Designing a minibinder against a MarR family regulator

The target was a MarR family transcriptional regulator from Enterobacterales.

Target sequence: MVNNTELNILKLLASRNDVNWNWYNLDRAMSKRKMDGVGNVARLIRGLSEAGLVDIIPRTPAGMDHYQISEQGSRLLEELDHQDLIQTDLS

Starting binder: SKENRRRVAKQVEELGSLTKQLKNLLDEEGGGPSPEVIDLLRQIRDLIIELFESLDEAEQEQVAKMALSGVSEIVGLTPEEILAEVREALAAN

This is the structural model for those sequences.
């Protein structure tokens, strides 16, 4: 199960797949957007990776690990958007 | 001034040294955010703020292009993006 902070991180990663996200630039992007979880990116990404929703791509020897939304994470976002549309129609 | 140019040159050299230390540390530990990596990034950030605090806007742009490419590659921000964050930090004080 993902909490709202983790879900918002997934949405951010999906919104900018042209960015080579890492711990630092993701934290900075979250801060600019006034998101919850600033300062806790490493822990939050670890949880998302363990859940299979984020891929962590090693950048050895040249830098920090990169993050991207996994195919499973993308499907989760699509399912939640689909569920919102179904709920709206039924109400 | 000559004193300002010498101080800036020394700070740029120190930034280059810290950036090399960061690269070596990431090579040894992998690319995760260990406490040592986080601490080194804080030192780098503080040095960048100190360096740019003494420069006017034109000098800041010139020095950013010259001095921030190594950090830029590691953290995934352009020199211009790093400068913008530094300017926000300076303005908040």
């Amino acid at each position: 199960m993902v909490n709202n902070t983790e879900l918002n991180i997934l949405k951010l990663l999906a919104s900018r797949n042209d960015v080579n996200w890492n711990w630092y630039n993701l934290d900075r992007a979250m801060s600019k957007r006034k998101m919850d979880g600033v300062g806790n990116v490493a822990r939050l990404i670890r949880g998302l990776s363990e859940a299979g929703l984020v891929d962590i791509i090693p950048r050895t020897p040249a830098g920090m690990d990169h993050y991207q939304i996994s195919e499973q994470g993308s499907r989760l976002l699509e399912e939640l958007d689909h569920q919102d549309l179904i709920q709206t129609d039924l109400s | 001034s000559k004193e300002n140019r010498r101080r800036v040159a020394k700070q740029v050299e120190e930034l280059g040294s810290l950036t090399k230390q960061l690269k070596n540390l990431l090579d040894e530990e992998g690319g995760g955010p260990s406490p040592e990596v986080i601490d080194l990034l804080r030192q780098i950030r503080d040095l960048i703020i100190e360096l740019f605090e003494s420069l006017d806007e034109a000098e800041q742009e010139q020095v950013a292009k010259m001095a921030l490419s190594g950090v830029s590659e590691i953290v995934g921000l352009t020199p211009e993006e790093i400068l913008a964050e530094v300017r926000e930090a300076l303005a908040a004080n």

Every structure and every effect on binding described here was predicted by computer rather than measured.

1. Gly32Arg + Glu85Ile was predicted to impair binding severely relative to the starting design. The binder's loop residue Gly32 had grazed target Asp65, while Glu85 in helix 4 lay against target Arg28. The variant could not be placed reliably. Crowding the loop or removing a negative charge beside the arginine could each have been responsible.

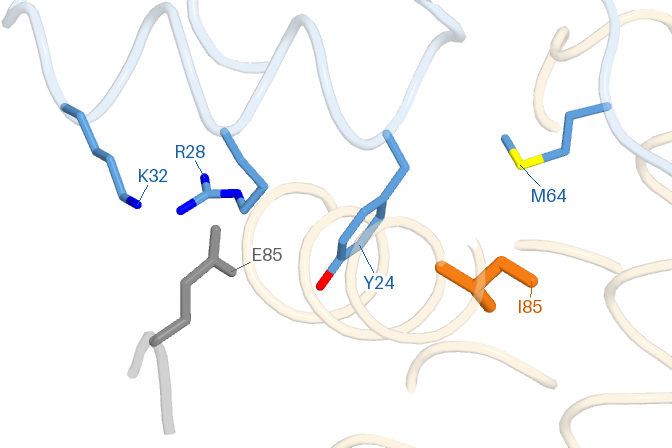
Glu85Ile, overlaid on the earlier pose near target Tyr24, Arg28, Lys32 and Met64, with the old side chain gray, the new one orange and target residues blue. The close-ups each come from a single predicted structure, whose polar contacts are dashed; some don't hold up in repeat predictions, and the text doesn't count them.

2. Ile38Val + Leu77Met made predicted binding much stronger and became the best design so far. In the loop after helix 3, Met77 kept leucine's contacts with target Tyr24 and Asn25 and also reached Arg28, plausibly because methionine is longer and more flexible. In helix 2, the shorter Val38 lost contact with target Trp23, which binder Val37 now touched. The backbone of binder Gly31 traded a hydrogen bond with target Asp65 for one with Trp23. Neither edit could be credited alone.

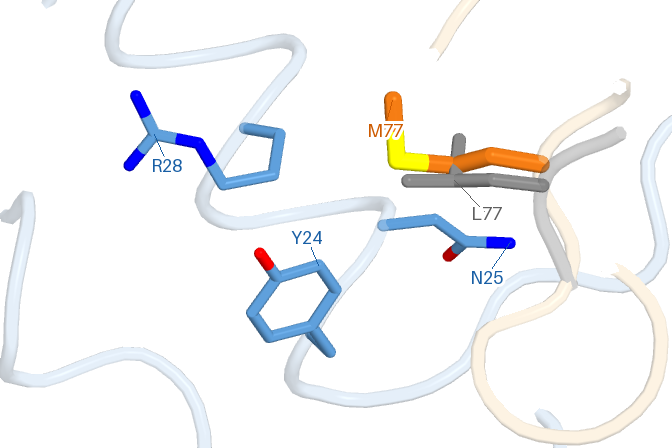
Leu77Met beside target Tyr24, Asn25 and Arg28.

3. Val12Ile + Val71Phe had a positive predicted effect, and both edits were carried forward. Position 12 in helix 1 made no stable target contact with either side chain. In helix 3, however, Phe71 reached target Tyr24, which valine had not. Packing between the aromatic rings was the likelier explanation, although the edits were not separated.

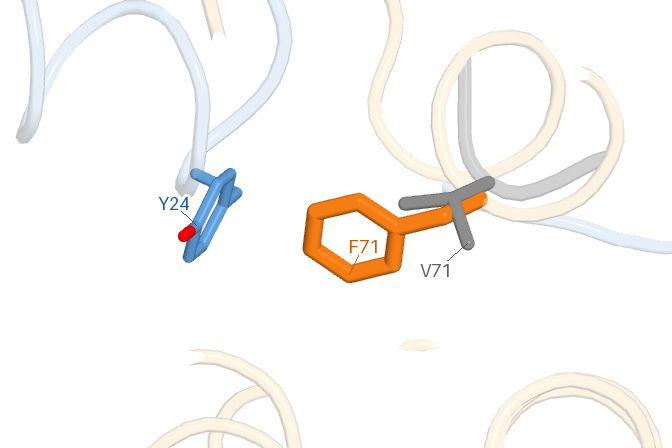
Val71Phe beside target Tyr24.

4. Phe71Val + Val75Ser + Gly76Asp left predicted binding far weaker, with no dependable bound arrangement. Binder Phe71 and Val75 had rested on target Tyr24, and the backbones of Val75 and Gly76 had hydrogen-bonded to target Asn22 and Asn25, respectively. The edits probably stripped nonpolar cover from the tyrosine, and replacing glycine may have strained the turn.

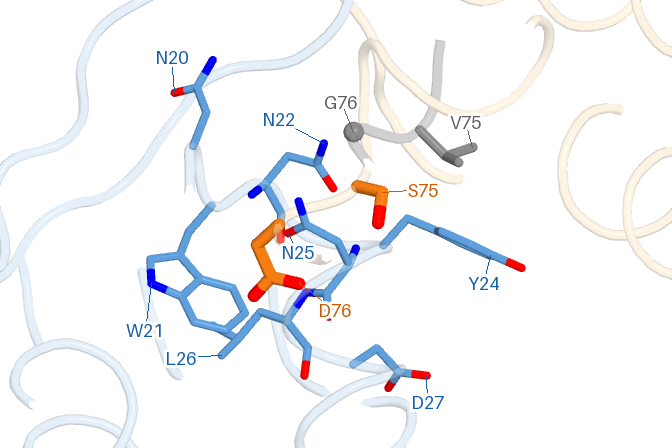
Val75Ser + Gly76Asp, overlaid on the earlier pose near target Asn22, Tyr24 and Asn25.

5. For Glu14Ala + Glu88Ala, the predicted effect was strongly negative. Neither position, in helices 1 and 4 respectively, touched the target consistently before or after. Elsewhere, binder Asp27 lost a hydrogen bond to the backbone of target Gly63. Contacts at the edited sites did not explain the decline.

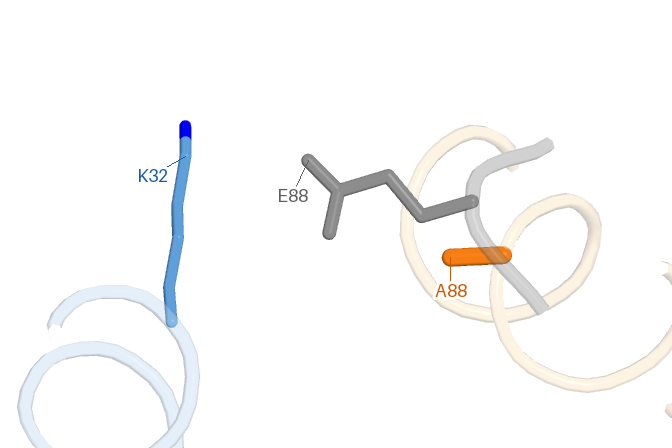
Glu88Ala near target Lys32.

6. Glu14Ala + Val38Ile left predicted binding essentially unchanged, and the edits were not kept. Neither position held a stable target contact in either design. This suggested that Glu88Ala had been the costly edit in trial 5, perhaps through longer-range electrostatics, unless Val38Ile was masking a penalty from Glu14Ala here.

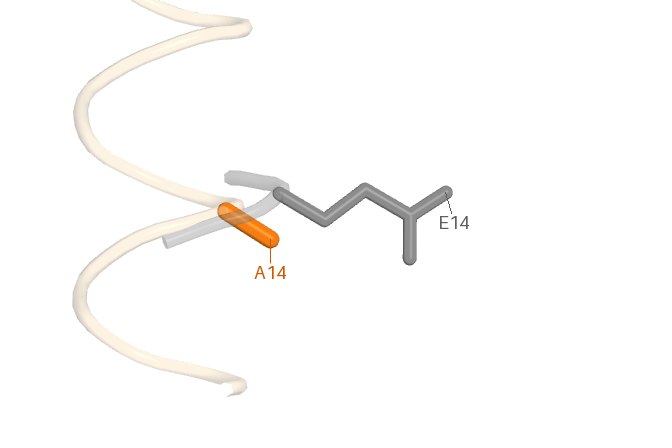
Glu14Ala, with no target residue near enough to be drawn.

7. Ile12Val + Pro33Asp was predicted to impair binding greatly. Position 12 still lacked a target contact. The binder's loop residue Pro33 had lain against target Trp23 and Ala42, whereas Asp33 kept Ala42, left Trp23 and formed a salt bridge with target Arg46. Binder Gly32 and Val38 picked up contacts with Trp23, but Gly31 lost its hydrogen bond there, and binder Asp27 lost those to target Arg59 and Gly63. The new charge pair apparently could not make up for proline's rigidity and nonpolar ring.

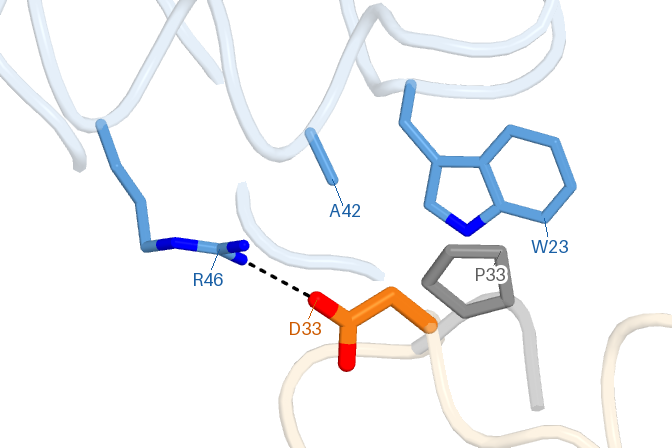
Pro33Asp among target Trp23, Ala42 and Arg46.

8. Val38Ile + Asp39Glu + Ile48Glu was predicted to improve binding and became the best design so far. All three edits lay in helix 2, but only Ile38 made a target contact, with Trp23. The same edit had brought neither that contact nor a gain in trial 6, so the glutamates may have helped indirectly, perhaps by stabilizing or repositioning the helix.

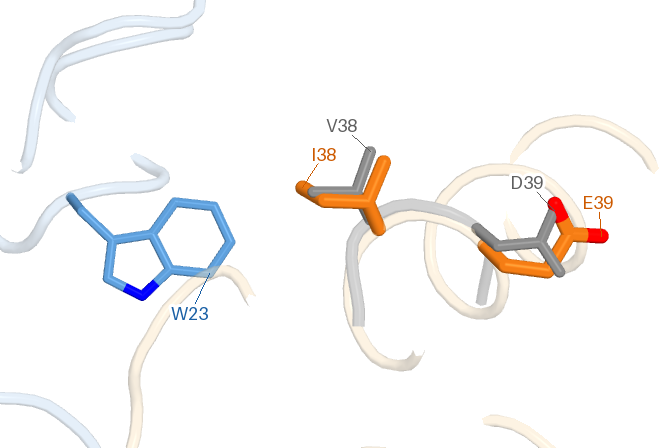
Val38Ile + Asp39Glu near target Trp23.

9. With Leu26Tyr + Val37Tyr + Glu85Asp, predicted binding was much weaker. Position 26 in helix 1 shifted from target Met64 to Ala62, while Tyr37 touched Met64 as well as Trp23. Asp85 kept the salt bridge that glutamate had made with target Arg28, but lost the accompanying packing. The hydrogen bonds from binder Asp27 to target Gly63 and from binder Gly31 to target Trp23 also disappeared, suggesting that the bulky tyrosines had disturbed the fit.

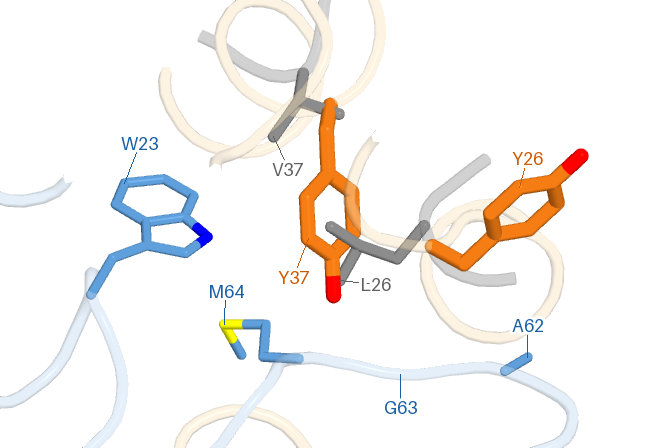
Leu26Tyr + Val37Tyr beside target Trp23, Ala62, Gly63 and Met64.

10. Leu26Trp + Gly31Met + Phe71Met had a large negative predicted effect, and the binder's placement became uncertain. The original residues had engaged target Met64, Trp23 and Tyr24, respectively. Added bulk at positions 26 and 31 and the loss of the ring at 71 were all plausible causes.

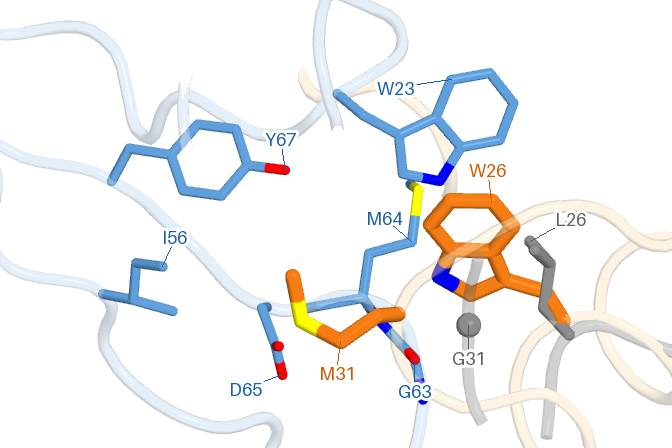
Leu26Trp + Gly31Met, overlaid on the earlier pose near target Trp23, Met64, Asp65 and Tyr67.

11. Gly31Phe + Gly32Ile made predicted binding far weaker. Phe31 touched target Ala42, Ile56, Asp65 and Tyr67 but gave up the backbone hydrogen bond to Trp23, while position 32 went from brushing Trp23 to brushing Ala42. Glycine permits backbone shapes that other residues disfavor, and the loop's shape may have mattered more than the added hydrophobic contact.

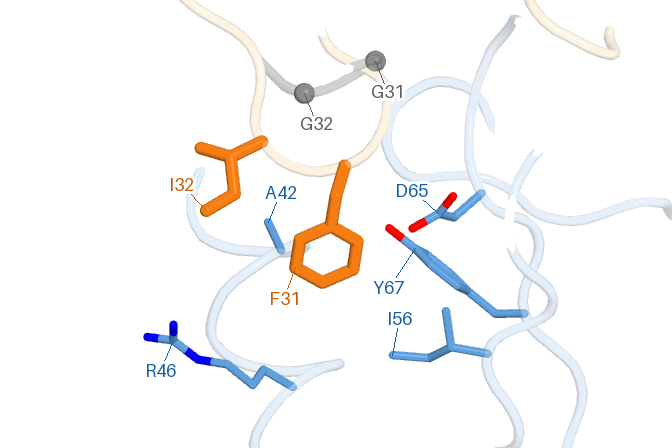
Gly31Phe + Gly32Ile near target Ala42, Ile56, Asp65 and Tyr67, with the old binder overlaid on the new pose.

12. Pro33Asp + Gly76Asp + Met77Lys was predicted to impair binding sharply, and no reliable complex emerged. Pro33 had contacted target Trp23, Gly76 had hydrogen-bonded to target Asn25, and Met77 had spanned target Tyr24, Asn25 and Arg28. Burying charges in these loops was probably costly, and Lys77 may also have been repelled by the arginine.

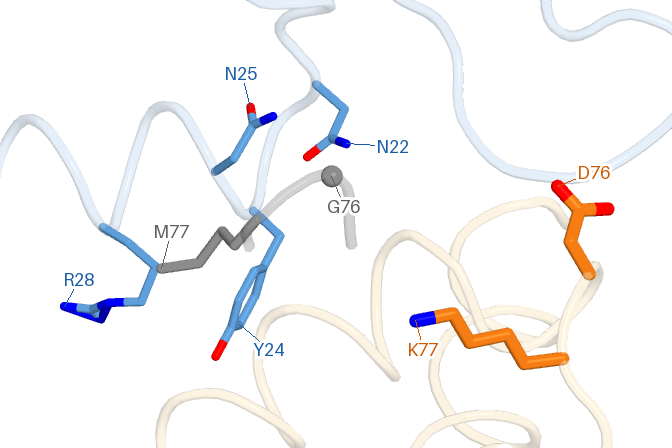
Gly76Asp + Met77Lys, overlaid on the earlier pose near target Asn22, Tyr24, Asn25 and Arg28.

13. The predicted effect of Asp27Gln + Val37Pro + Glu85Lys was strongly negative, leaving the binding mode unresolved. Asp27 in helix 1 had engaged target Arg59, Ala62 and Gly63, and Val37 had rested on target Trp23. Proline could have distorted helix 2, while Lys85 replaced the salt-bridge partner of target Arg28 with a like charge.

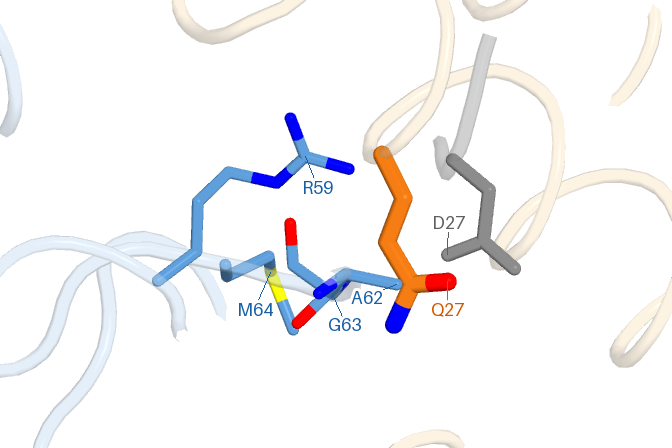
Asp27Gln, overlaid on the earlier pose near target Arg59, Ala62, Gly63 and Met64.

14. Gly30Ser + Val75Phe + Glu85Leu gave much weaker predicted binding and no trustworthy placement. The binder's loop residue Gly30 had only skimmed target Arg59 and Gly63. Phenylalanine may have been too large for the place Val75 occupied beside target Asn22 and Tyr24, and Leu85 could not form a salt bridge with target Arg28.

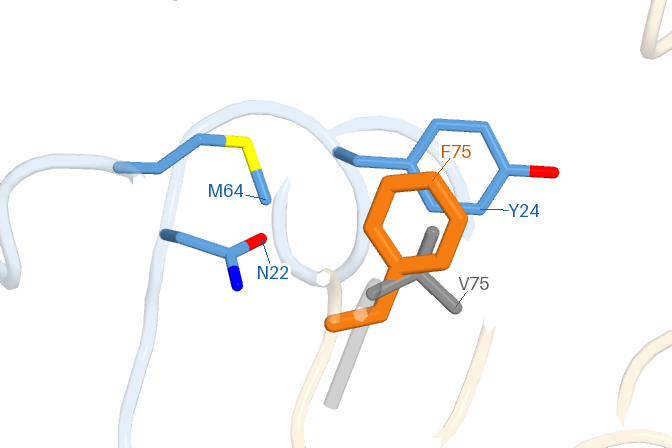
Val75Phe near target Asn22, Tyr24 and Met64.

15. Val75Thr + Met77Lys was predicted to impair binding severely, and the new contacts could not be assigned. Both original side chains had pressed against target Tyr24. Threonine is about the size of valine, and lysine is long and flexible like methionine, so polarity and charge were likelier causes than bulk.

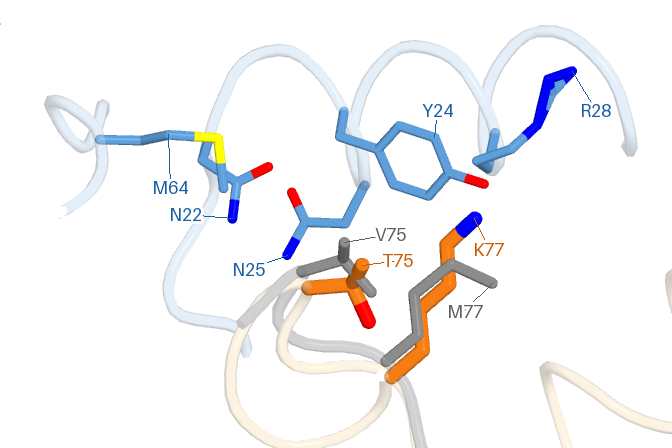
Val75Thr + Met77Lys, overlaid on the earlier pose near target Asn22, Tyr24, Asn25 and Arg28.

16. With Asp27Gln + Met77Ile, predicted binding was weaker. The longer Gln27 still touched target Ala62, but exchanged the hydrogen bonds to Arg59 and Gly63 for packing on target Pro61 and a bond to its backbone. Ile77 kept all of methionine's partners, yet binder Glu85 no longer lay against target Arg28, nor binder Ile38 against target Trp23. Either edit may have shifted how the binder sat.

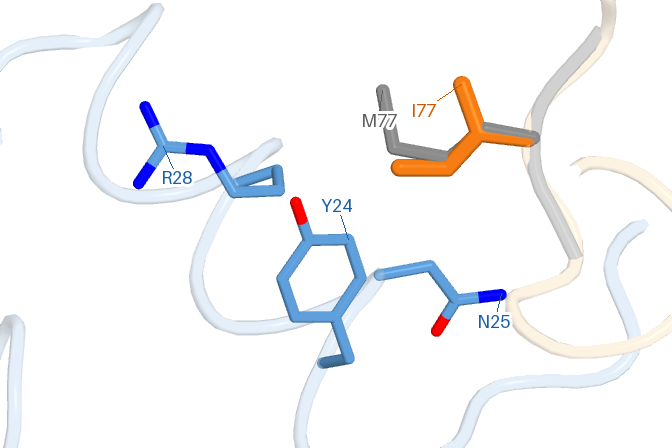
Met77Ile beside target Tyr24, Asn25 and Arg28.

17. Arg45Pro + Glu85Asp had a large negative predicted effect. Position 45 only grazed target Tyr24 in both designs, and Asp85 formed salt bridges with target Arg28 and Lys32 but lacked glutamate's packing. Binder Val37 and Ile38 both left target Trp23, and binder Asp27 lost its bond to target Gly63. Proline probably disrupted helix 2, though the shorter acid may have contributed.

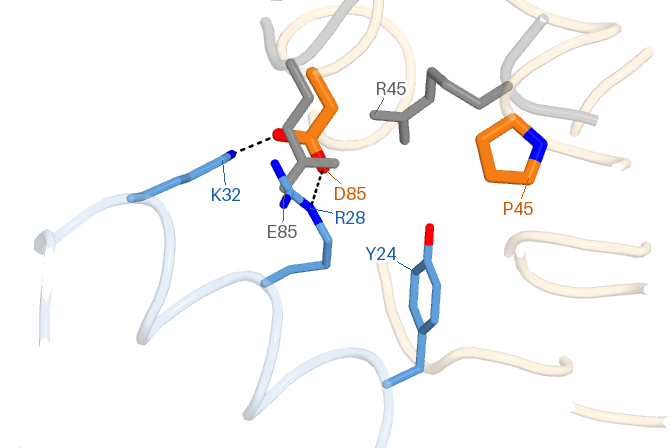
Arg45Pro + Glu85Asp near target Tyr24, Arg28 and Lys32.

The best design overall came from trial 8, with predicted binding far stronger than at the start and a confidently modelled interface. It carried Val12Ile + Asp39Glu + Ile48Glu + Val71Phe + Leu77Met, position 38 having returned to isoleucine.

Final binder: SKENRRRVAKQIEELGSLTKQLKNLLDEEGGGPSPEVIELLRQIRDLEIELFESLDEAEQEQVAKMALSGFSEIVGMTPEEILAEVREALAAN

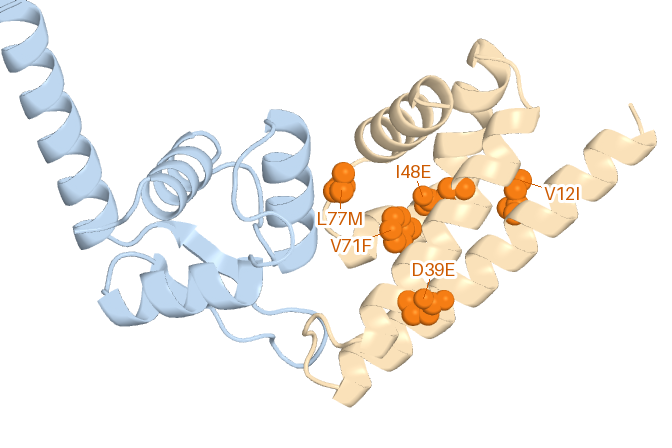
The final complex, with the target pale blue, the binder pale orange and side chains that differ from the start shown as orange spheres.

The predictions favored a binder that surrounded two aromatic target residues with nonpolar side chains. Binder Pro33, Val37, Ile38 and Leu41 covered target Trp23, while Leu41, an aromatic Phe71, a compact Val75 and a flexible Met77 covered target Tyr24. Backbone hydrogen bonds from binder Gly31, Val75 and Gly76 reached target Trp23, Asn22 and Asn25, respectively. Binder Leu26 and the short, polar Asp27 engaged the target loop from Arg59 to Met64, and Glu85 offered target Arg28 both packing and an opposite charge.

Although the edits were always tested in combination, the predictions argued against bulky replacements at binder positions 26, 31, 32, 37 and 75, polar or charged ones at 33 and 75 to 77, and proline in helix 2. They also favored keeping Glu85 and probably Glu88. Extra contacts did not improve predicted binding in variants that also lost the hydrogen bonds anchoring the better designs.